The target is an ATPase with chaperone activity from Betaproteobacteria, possibly a single domain of it: MSESQSMPVPGSFLALYEHARHGPRVPMREIIERHEFCEDLAGMMREPARALLHEMGITESDVLERCHRGLLDPGSGLSRAEADWVVRRLAELLA

The starting binder is a nanobody (VHH), numbered sequentially along its chain: QVQLQESGGGLVQAGGSLRLSCAASGIDLRIANLAWYRQTPGKQRERIAIIYVGLGTSYVDSVKGRFTISRDDAKNTMYLQMNSLIPEDTAVYYCNLYRYKHSKEQYFWGRGTQVTVSS

Co-folded model of the target and the binder:
Amino acid sequence: MSESQSMPVPGSFLALYEHARHGPRVPMREIIERHEFCEDLAGMMREPARALLHEMGITESDVLERCHRGLLDPGSGLSRAEADWVVRRLAELLA
Amino acid sequence: QVQLQESGGGLVQAGGSLRLSCAASGIDLRIANLAWYRQTPGKQRERIAIIYVGLGTSYVDSVKGRFTISRDDAKNTMYLQMNSLIPEDTAVYYCNLYRYKHSKEQYFWGRGTQVTVSS
């Protein structure tokens, strides 16, 4: 259902689907849904990421690497490309 | 529709163990922060254990070392293993899923299960 307004899909996220151009085309609705999921996930990770920065005295780079490893865990529901994107987006949200 | 069903509560003697389960439907546990809360009469609901997406677990001091939160992705179920129970652990325990969607927080709650620890 489209009750909620969708966020504009940024070019960085659209780029994740460049390889799909040589196979069955992914519907834009699916790309929008995946982007919303990834954006929301990055948002959810802000709180624990900030807590790690304060508690452990480690660098932002170290926190983001830890987040990346967690997102690549089997069963996360993310492709590698999506996990990469989420970490980059989280870095933006922490700045 | 997201539905959460808790089980495993009951009466147990101090020093004993219980395992609570929370079976979820309508949502994949991998995409939510997963938590257990408890509430004693006259107090606010307290988050005692959480699994954060991508970052692992956290516990309040009063349960560290005694309680373990976990999940079984194949069964879409989360658990709370409670060991070395003390009377102060007597409470209604709630499972909770938290999802952030479209810049809005979504909380999903179970009905709660009573845990009573006798001396």

All structures and binding outcomes here are predictions from modeled complexes, not measurements.

## Step 1: G54A

The first mutation, G54A, adds a methyl group in the binder's CDR2. The starting design cannot be placed reliably on the target, so no contacts can be assigned to G54.

When G54A is modeled, the complex is stabilized, and this variant becomes the incumbent. A54 rests against the target's M45, G70 and L71. The methyl probably fills a small hydrophobic space between helices, and replacing glycine may also steady the loop.

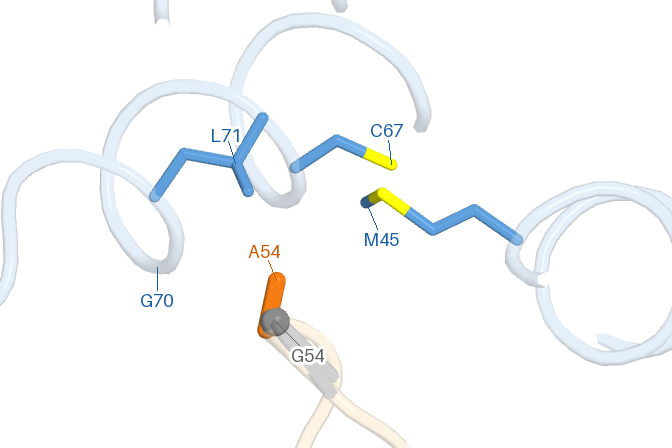
G54A beside target M45, C67, G70 and L71, with the old side chain in gray, the new one in orange and target residues in blue. Only one of the repeated predictions is pictured each time, with dashes for its possible hydrogen bonds; the description keeps to bonds found in a majority of the models.

## Step 2: Y100K

Y100K replaces a CDR3 tyrosine that lies against target G43, M44 and R46 and hydrogen-bonds to R46.

The predicted change in binding is an increase, so Y100K is carried forward. K100 gives up R46 and contacts target D40, G43 and M44, while binder S103 gains a backbone hydrogen bond to D40. Elsewhere, binder L55 trades target R66 for A49, binder V53 leaves M44, and a salt bridge between binder R47 and target E47 disappears. A positive charge plausibly suits the surroundings of the acidic D40, although K100 forms no salt bridge and the other rearrangements may contribute.

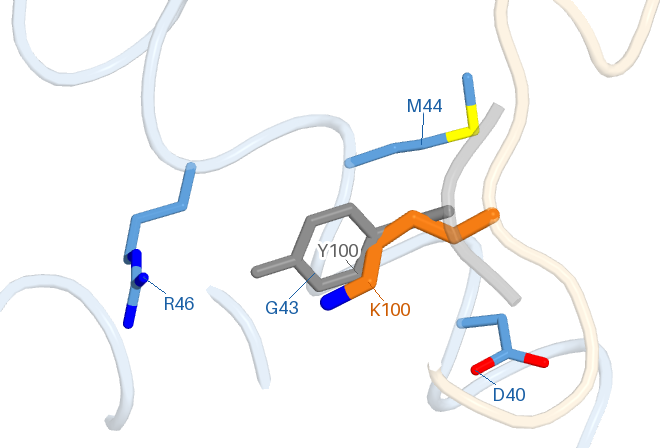
Y100K with target D40, G43, M44 and R46.

## Step 3: K101R

K101R exchanges one positive side chain for another in CDR3, where K101 only grazes target D40.

Carrying K101R, the binder is predicted to bind about as well as the incumbent, which stays. R101 is just as marginal to D40, and binder R30 loses a hydrogen bond to the backbone of target G75. A conservative exchange at the fringe of an interface likely has little to offer.

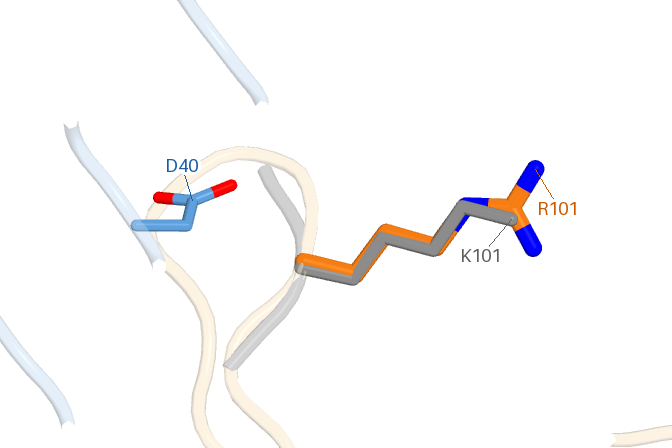
K101R near target D40.

## Step 4: Y98D

Y98D puts a short, acidic residue in place of a CDR3 tyrosine that packs against target M44.

The model suggests that Y98D leaves affinity lower than before, and it is dropped. D98 hardly reaches M44, and new contacts from binder V53 to target M44 and M45 do not compensate. Methionine's flexible, nonpolar side chain pairs well with aromatic rings, so a carboxylate is probably a poor substitute.

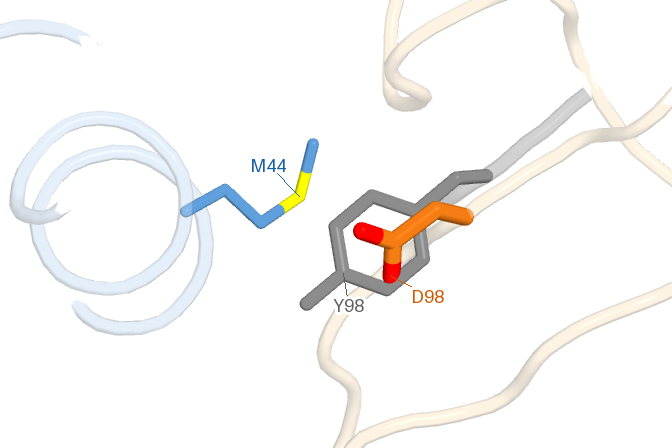
Y98D beside target M44.

## Step 5: V53F

V53F enlarges a CDR2 residue whose only target partner in the incumbent is L41.

In the V53F variant, predicted recognition of the target improves, making it the new incumbent. F53 keeps L41 and extends to target M44, M45, L71 and S76, although the hydrogen bond from binder R30 to target G75 is lost. The ring appears to fill a largely hydrophobic pocket between helices that valine is too short to occupy fully.

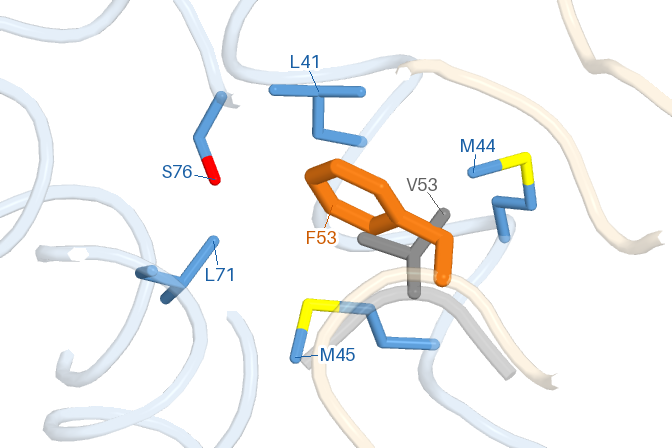
V53F among target L41, M44, M45, L71 and S76.

## Step 6: H102R

H102R alters a CDR3 histidine that packs against target E36, hydrogen-bonds to it, and makes a backbone hydrogen bond to target D40.

Modeling H102R leaves the stability of the complex essentially unaffected, and the incumbent stands. R102 retains the packing and the backbone bond but loses the hydrogen bond to E36, and no salt bridge appears. Placing a positive residue near an acidic one does not guarantee that they pair.

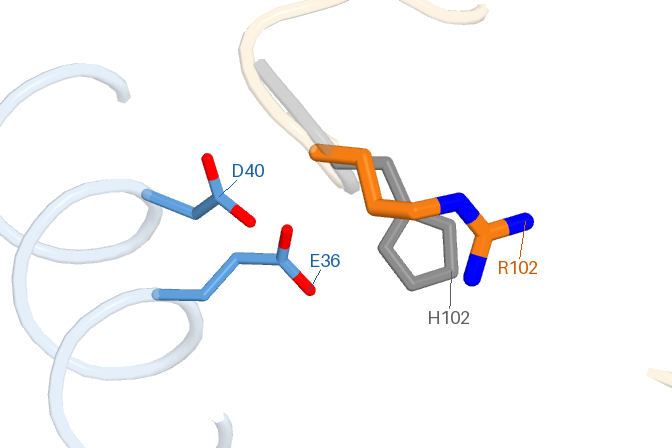
H102R with target E36 and D40.

## Step 7: R30I+I31M+L55D+S103Y

R30I+I31M+L55D+S103Y spans all three CDRs. In the incumbent, R30 contacts target G75, I31 contacts F37, L55 lies against M45, P48 and C67, and S103 has its backbone hydrogen bond to D40.

The computed effect on binding is a large decrease, and all four mutations are discarded. I30 only skims G75, and D55 has no lasting partner. Binder F53 loses target L71 and S76, and A54 loses G70. These losses come despite added contacts: M31 reaches target L41 and S76, Y103 reaches S6, M7, E36 and E39, and binder R47 and Y52 engage target E47. A charged D55 facing a nonpolar patch is a likely culprit, but this step cannot isolate it.

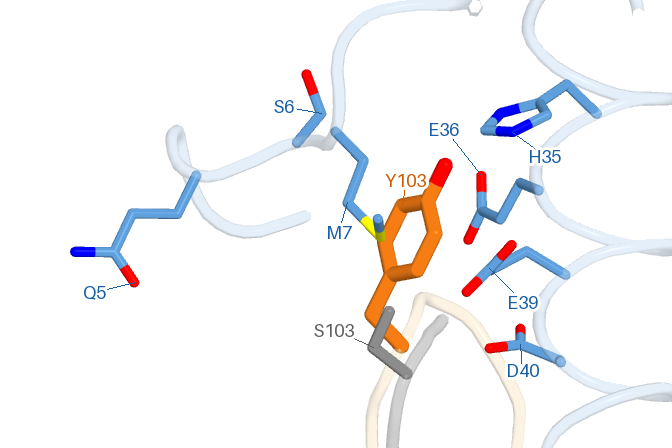
S103Y with target Q5, S6, M7, H35, E36, E39 and D40.

## Step 8: F53T

F53T substitutes a small, polar side chain for the ring that contacts target L41, M44, M45, L71 and S76.

With F53T, the binder is predicted to be severely impaired relative to the incumbent, so F53 stays. T53 retains only L41. Threonine is shaped much like valine and presumably leaves the pocket similarly underfilled, while adding a hydroxyl that is costly to bury.

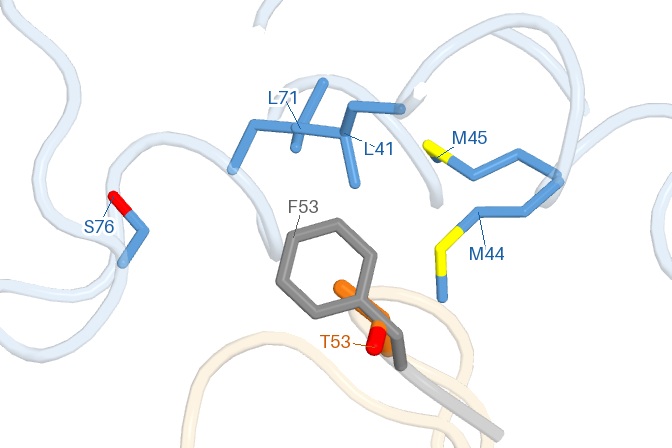
F53T among target L41, M44, M45, L71 and S76.

## Step 9: K101Y

K101Y introduces an aromatic ring where the binder's lysine brushes target D40.

The model puts affinity for K101Y about where it was, and the mutation is not kept. Y101 also makes only glancing contact with D40, while binder S103 picks up a hydrogen bond to target E36. Lysine, arginine and tyrosine all fare alike, suggesting that this side chain contributes little.

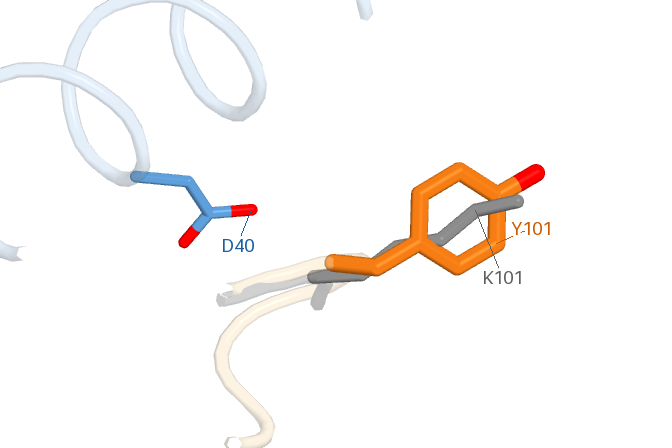
K101Y near target D40.

## Step 10: S103G

S103G removes the side chain of a CDR3 residue that meets the target through a backbone hydrogen bond to D40.

Predicted recognition by the S103G variant is about equal to that of the incumbent, which remains in place. G103 makes the same bond. A main-chain interaction can survive the loss of a side chain, which probably explains the tolerance.

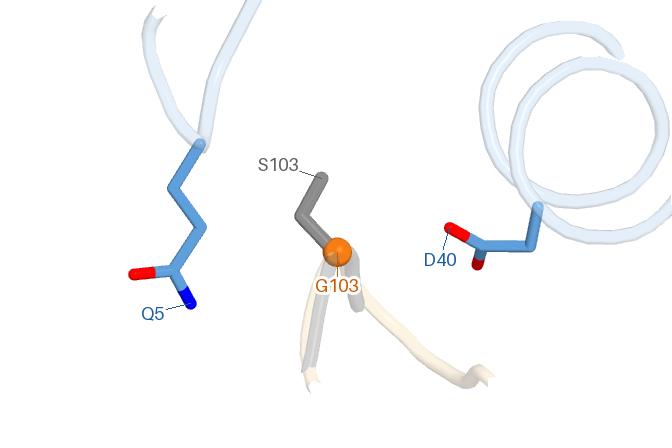
S103G with target Q5 and D40.

## Step 11: S103F

S103F places a large ring on the same serine position, with its backbone bond to target D40.

When S103F is modeled, the complex is about as stable as before, and the incumbent is retained. F103 keeps the bond and spreads over target S6, M7, E36 and E39. Binder I31 and K100 make added contact with target S76 and M44, respectively, while A54 loses L71. The ring's partners are mostly polar and may reward a hydrophobic group poorly. More contact need not mean better predicted binding.

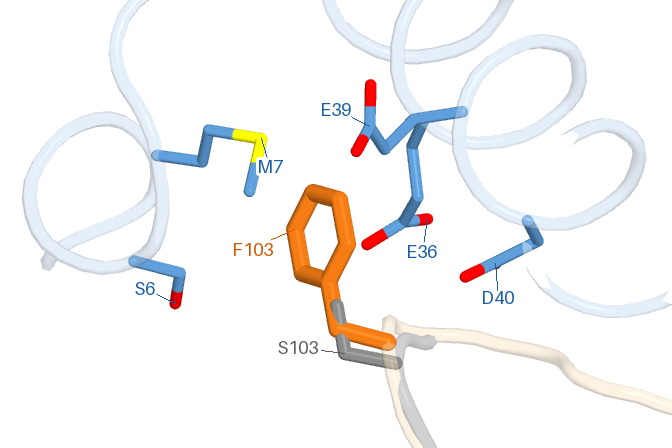
S103F with target S6, M7, E36, E39 and D40.

## Step 12: N33H+L55V+S58K+S103G

N33H+L55V+S58K+S103G combines four mutations. Beforehand, N33 in CDR1 lightly touches target M44 and P48, L55 packs against M45, P48 and C67, S58 in CDR2 has no consistent partner, and S103 bonds to D40 through its backbone.

Predicted binding rises, and all four pass into the new incumbent. H33 packs against target M44 and hydrogen-bonds to its backbone. V55 keeps leucine's partners and adds target L52, K58 forms a salt bridge with target E55, and G103 preserves the bond to D40. Since S103G alone was neutral, the gain probably comes from among the other three, whose shares cannot be separated here.

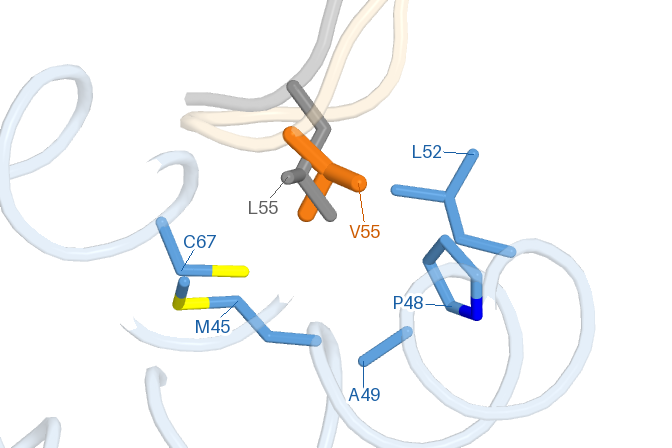
L55V with target M45, P48, A49, L52 and C67.

## Step 13: A54M

A54M lengthens the binder side chain that sits against target M45, G70 and L71.

Carrying A54M, the binder is expected to bind far more weakly than the incumbent, so alanine stays. M54 keeps G70 and L71 but loses M45. Binder K100 gains contact with target M44, but F53 loses S76, V55 loses C67 and Y98 loses M44. The space seems to suit a methyl group, with anything much larger pushing neighboring residues away from the target.

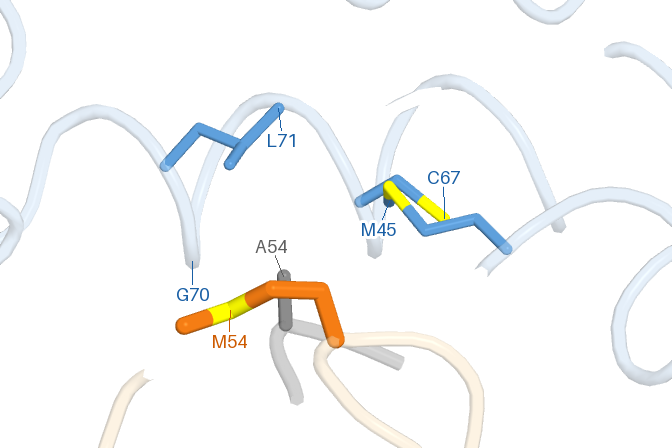
A54M with target M45, C67, G70 and L71.

## Step 14: F53Q

F53Q puts a flexible, polar side chain in place of the ring nestled among target L41, M44, M45, L71 and S76.

The model suggests that F53Q leaves affinity much lower, and it is rejected. Q53 only grazes L41, M44, M45 and S76 and loses L71, although binder K100 gains M44. Glutamine is longer than threonine yet also falls well short, so the pocket appears to need nonpolar bulk as well as reach.

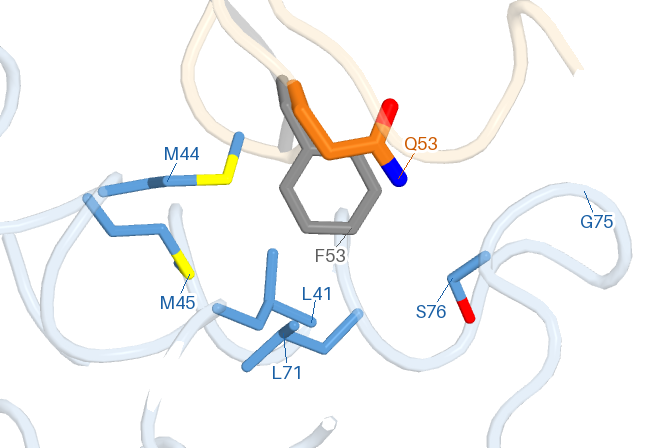
F53Q among target L41, M44, M45, L71, G75 and S76.

## Step 15: H33F+F53M+V55Y+G103K

H33F+F53M+V55Y+G103K changes four contacting residues. H33 packs against and hydrogen-bonds to target M44, F53 occupies its pocket, V55 covers M45, P48, L52 and C67, and G103 bonds to D40.

In this variant, predicted recognition is far poorer than in the incumbent, and none of the mutations is kept. F33 contacts target M44 and P48 but lacks the hydrogen bond. M53 holds only L41, and binder A54 loses M45. Y55 keeps valine's contacts and adds hydrogen bonds to the backbone of target M45 and A49, while K103 retains the bond to D40. Losing the ring at 53 fits the earlier declines, though the other mutations may share responsibility.

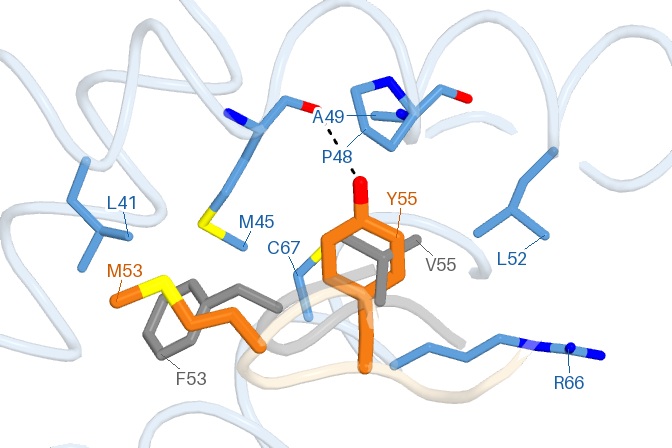
V55Y+F53M with target L41, M45, P48, A49, L52, R66 and C67.

## Step 16: K58Q

K58Q neutralizes the binder lysine that forms a salt bridge with target E55.

In the modeled K58Q complex, stability is about unchanged, and the incumbent keeps its lysine. Q58 scarcely meets E55. The bridge therefore seems to add little, perhaps because water competes for both charges. This points toward N33H or L55V as the likelier source of the gain in step 12.

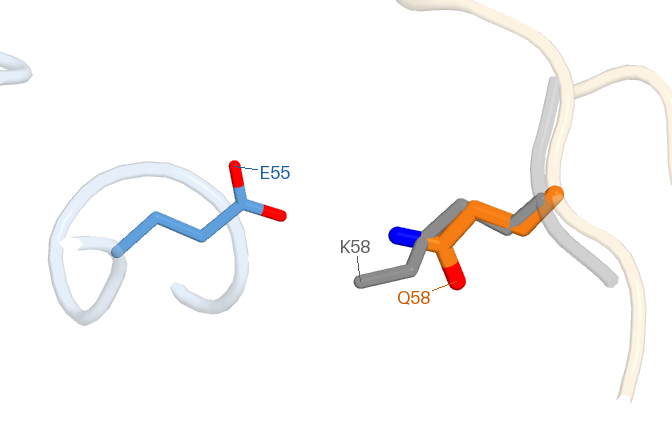
K58Q near target E55.

## Step 17: H33N+F53V+A54L+H102W

H33N+F53V+A54L+H102W restores two starting residues and enlarges two others. In the incumbent, H33 engages target M44, F53 fills the pocket, A54 contacts M45, G70 and L71, and H102 engages E36 and D40.

The predicted change in binding is a steep decrease, and the set is discarded. The binder shifts on the target, and its V55 loses target C67. N33 barely meets M44, V53 reaches only L41 and M44, and W102 lacks the hydrogen bond to E36. L54 leaves M45 and extends to L41 and S76, both former partners of F53. Bulk at 54 apparently does not replace bulk at 53, though no single mutation can be blamed.

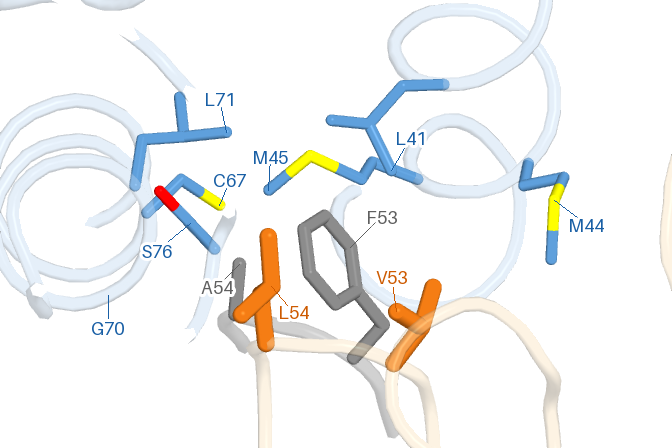
A54L+F53V with target L41, M44, M45, C67, G70, L71 and S76.

## What this target favors

The best design is the incumbent from step 12, carrying N33H+V53F+G54A+L55V+S58K+Y100K+S103G. It has a confidently modeled interface and is predicted to bind far better than the start.

Its sequence is: QVQLQESGGGLVQAGGSLRLSCAASGIDLRIAHLAWYRQTPGKQRERIAIIYFAVGTKYVDSVKGRFTISRDDAKNTMYLQMNSLIPEDTAVYYCNLYRKKHGKEQYFWGRGTQVTVSS

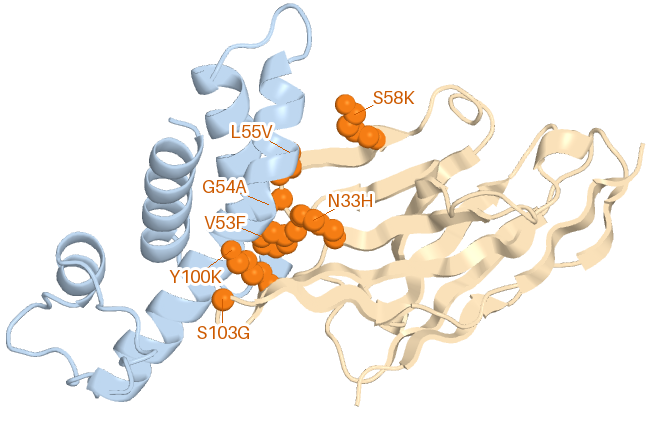
The final complex, with the target in pale blue, the binder in pale orange and side chains that differ from the start as orange spheres.

The predictions favor a close hydrophobic fit between CDR2 and the target's helices. Binder position 53 does best with phenylalanine, which spans target L41, M44, M45, L71 and S76. Position 54 favors alanine against M45, G70 and L71. Position 55 accommodates valine or leucine on the nonpolar patch around M45, P48 and C67, although the evidence there comes only from combined mutations.

Around this core, target M44 is met by the aromatic Y98 and by H33, whose benefit is plausible but never isolated. In CDR3, lysine is preferred to tyrosine at 100, near target D40, and the backbones of 102 and 103 hydrogen-bond to that aspartate. Binder positions 58, 101, 102 and 103 tolerate the single substitutions tried, without improving.

The predictions argue against small or polar residues at 53, bulky ones at 54, and aspartate at 98 and probably at 55. Extra contacts or charge pairs at the edge bring little predicted benefit, so the packing of the hydrophobic core comes first.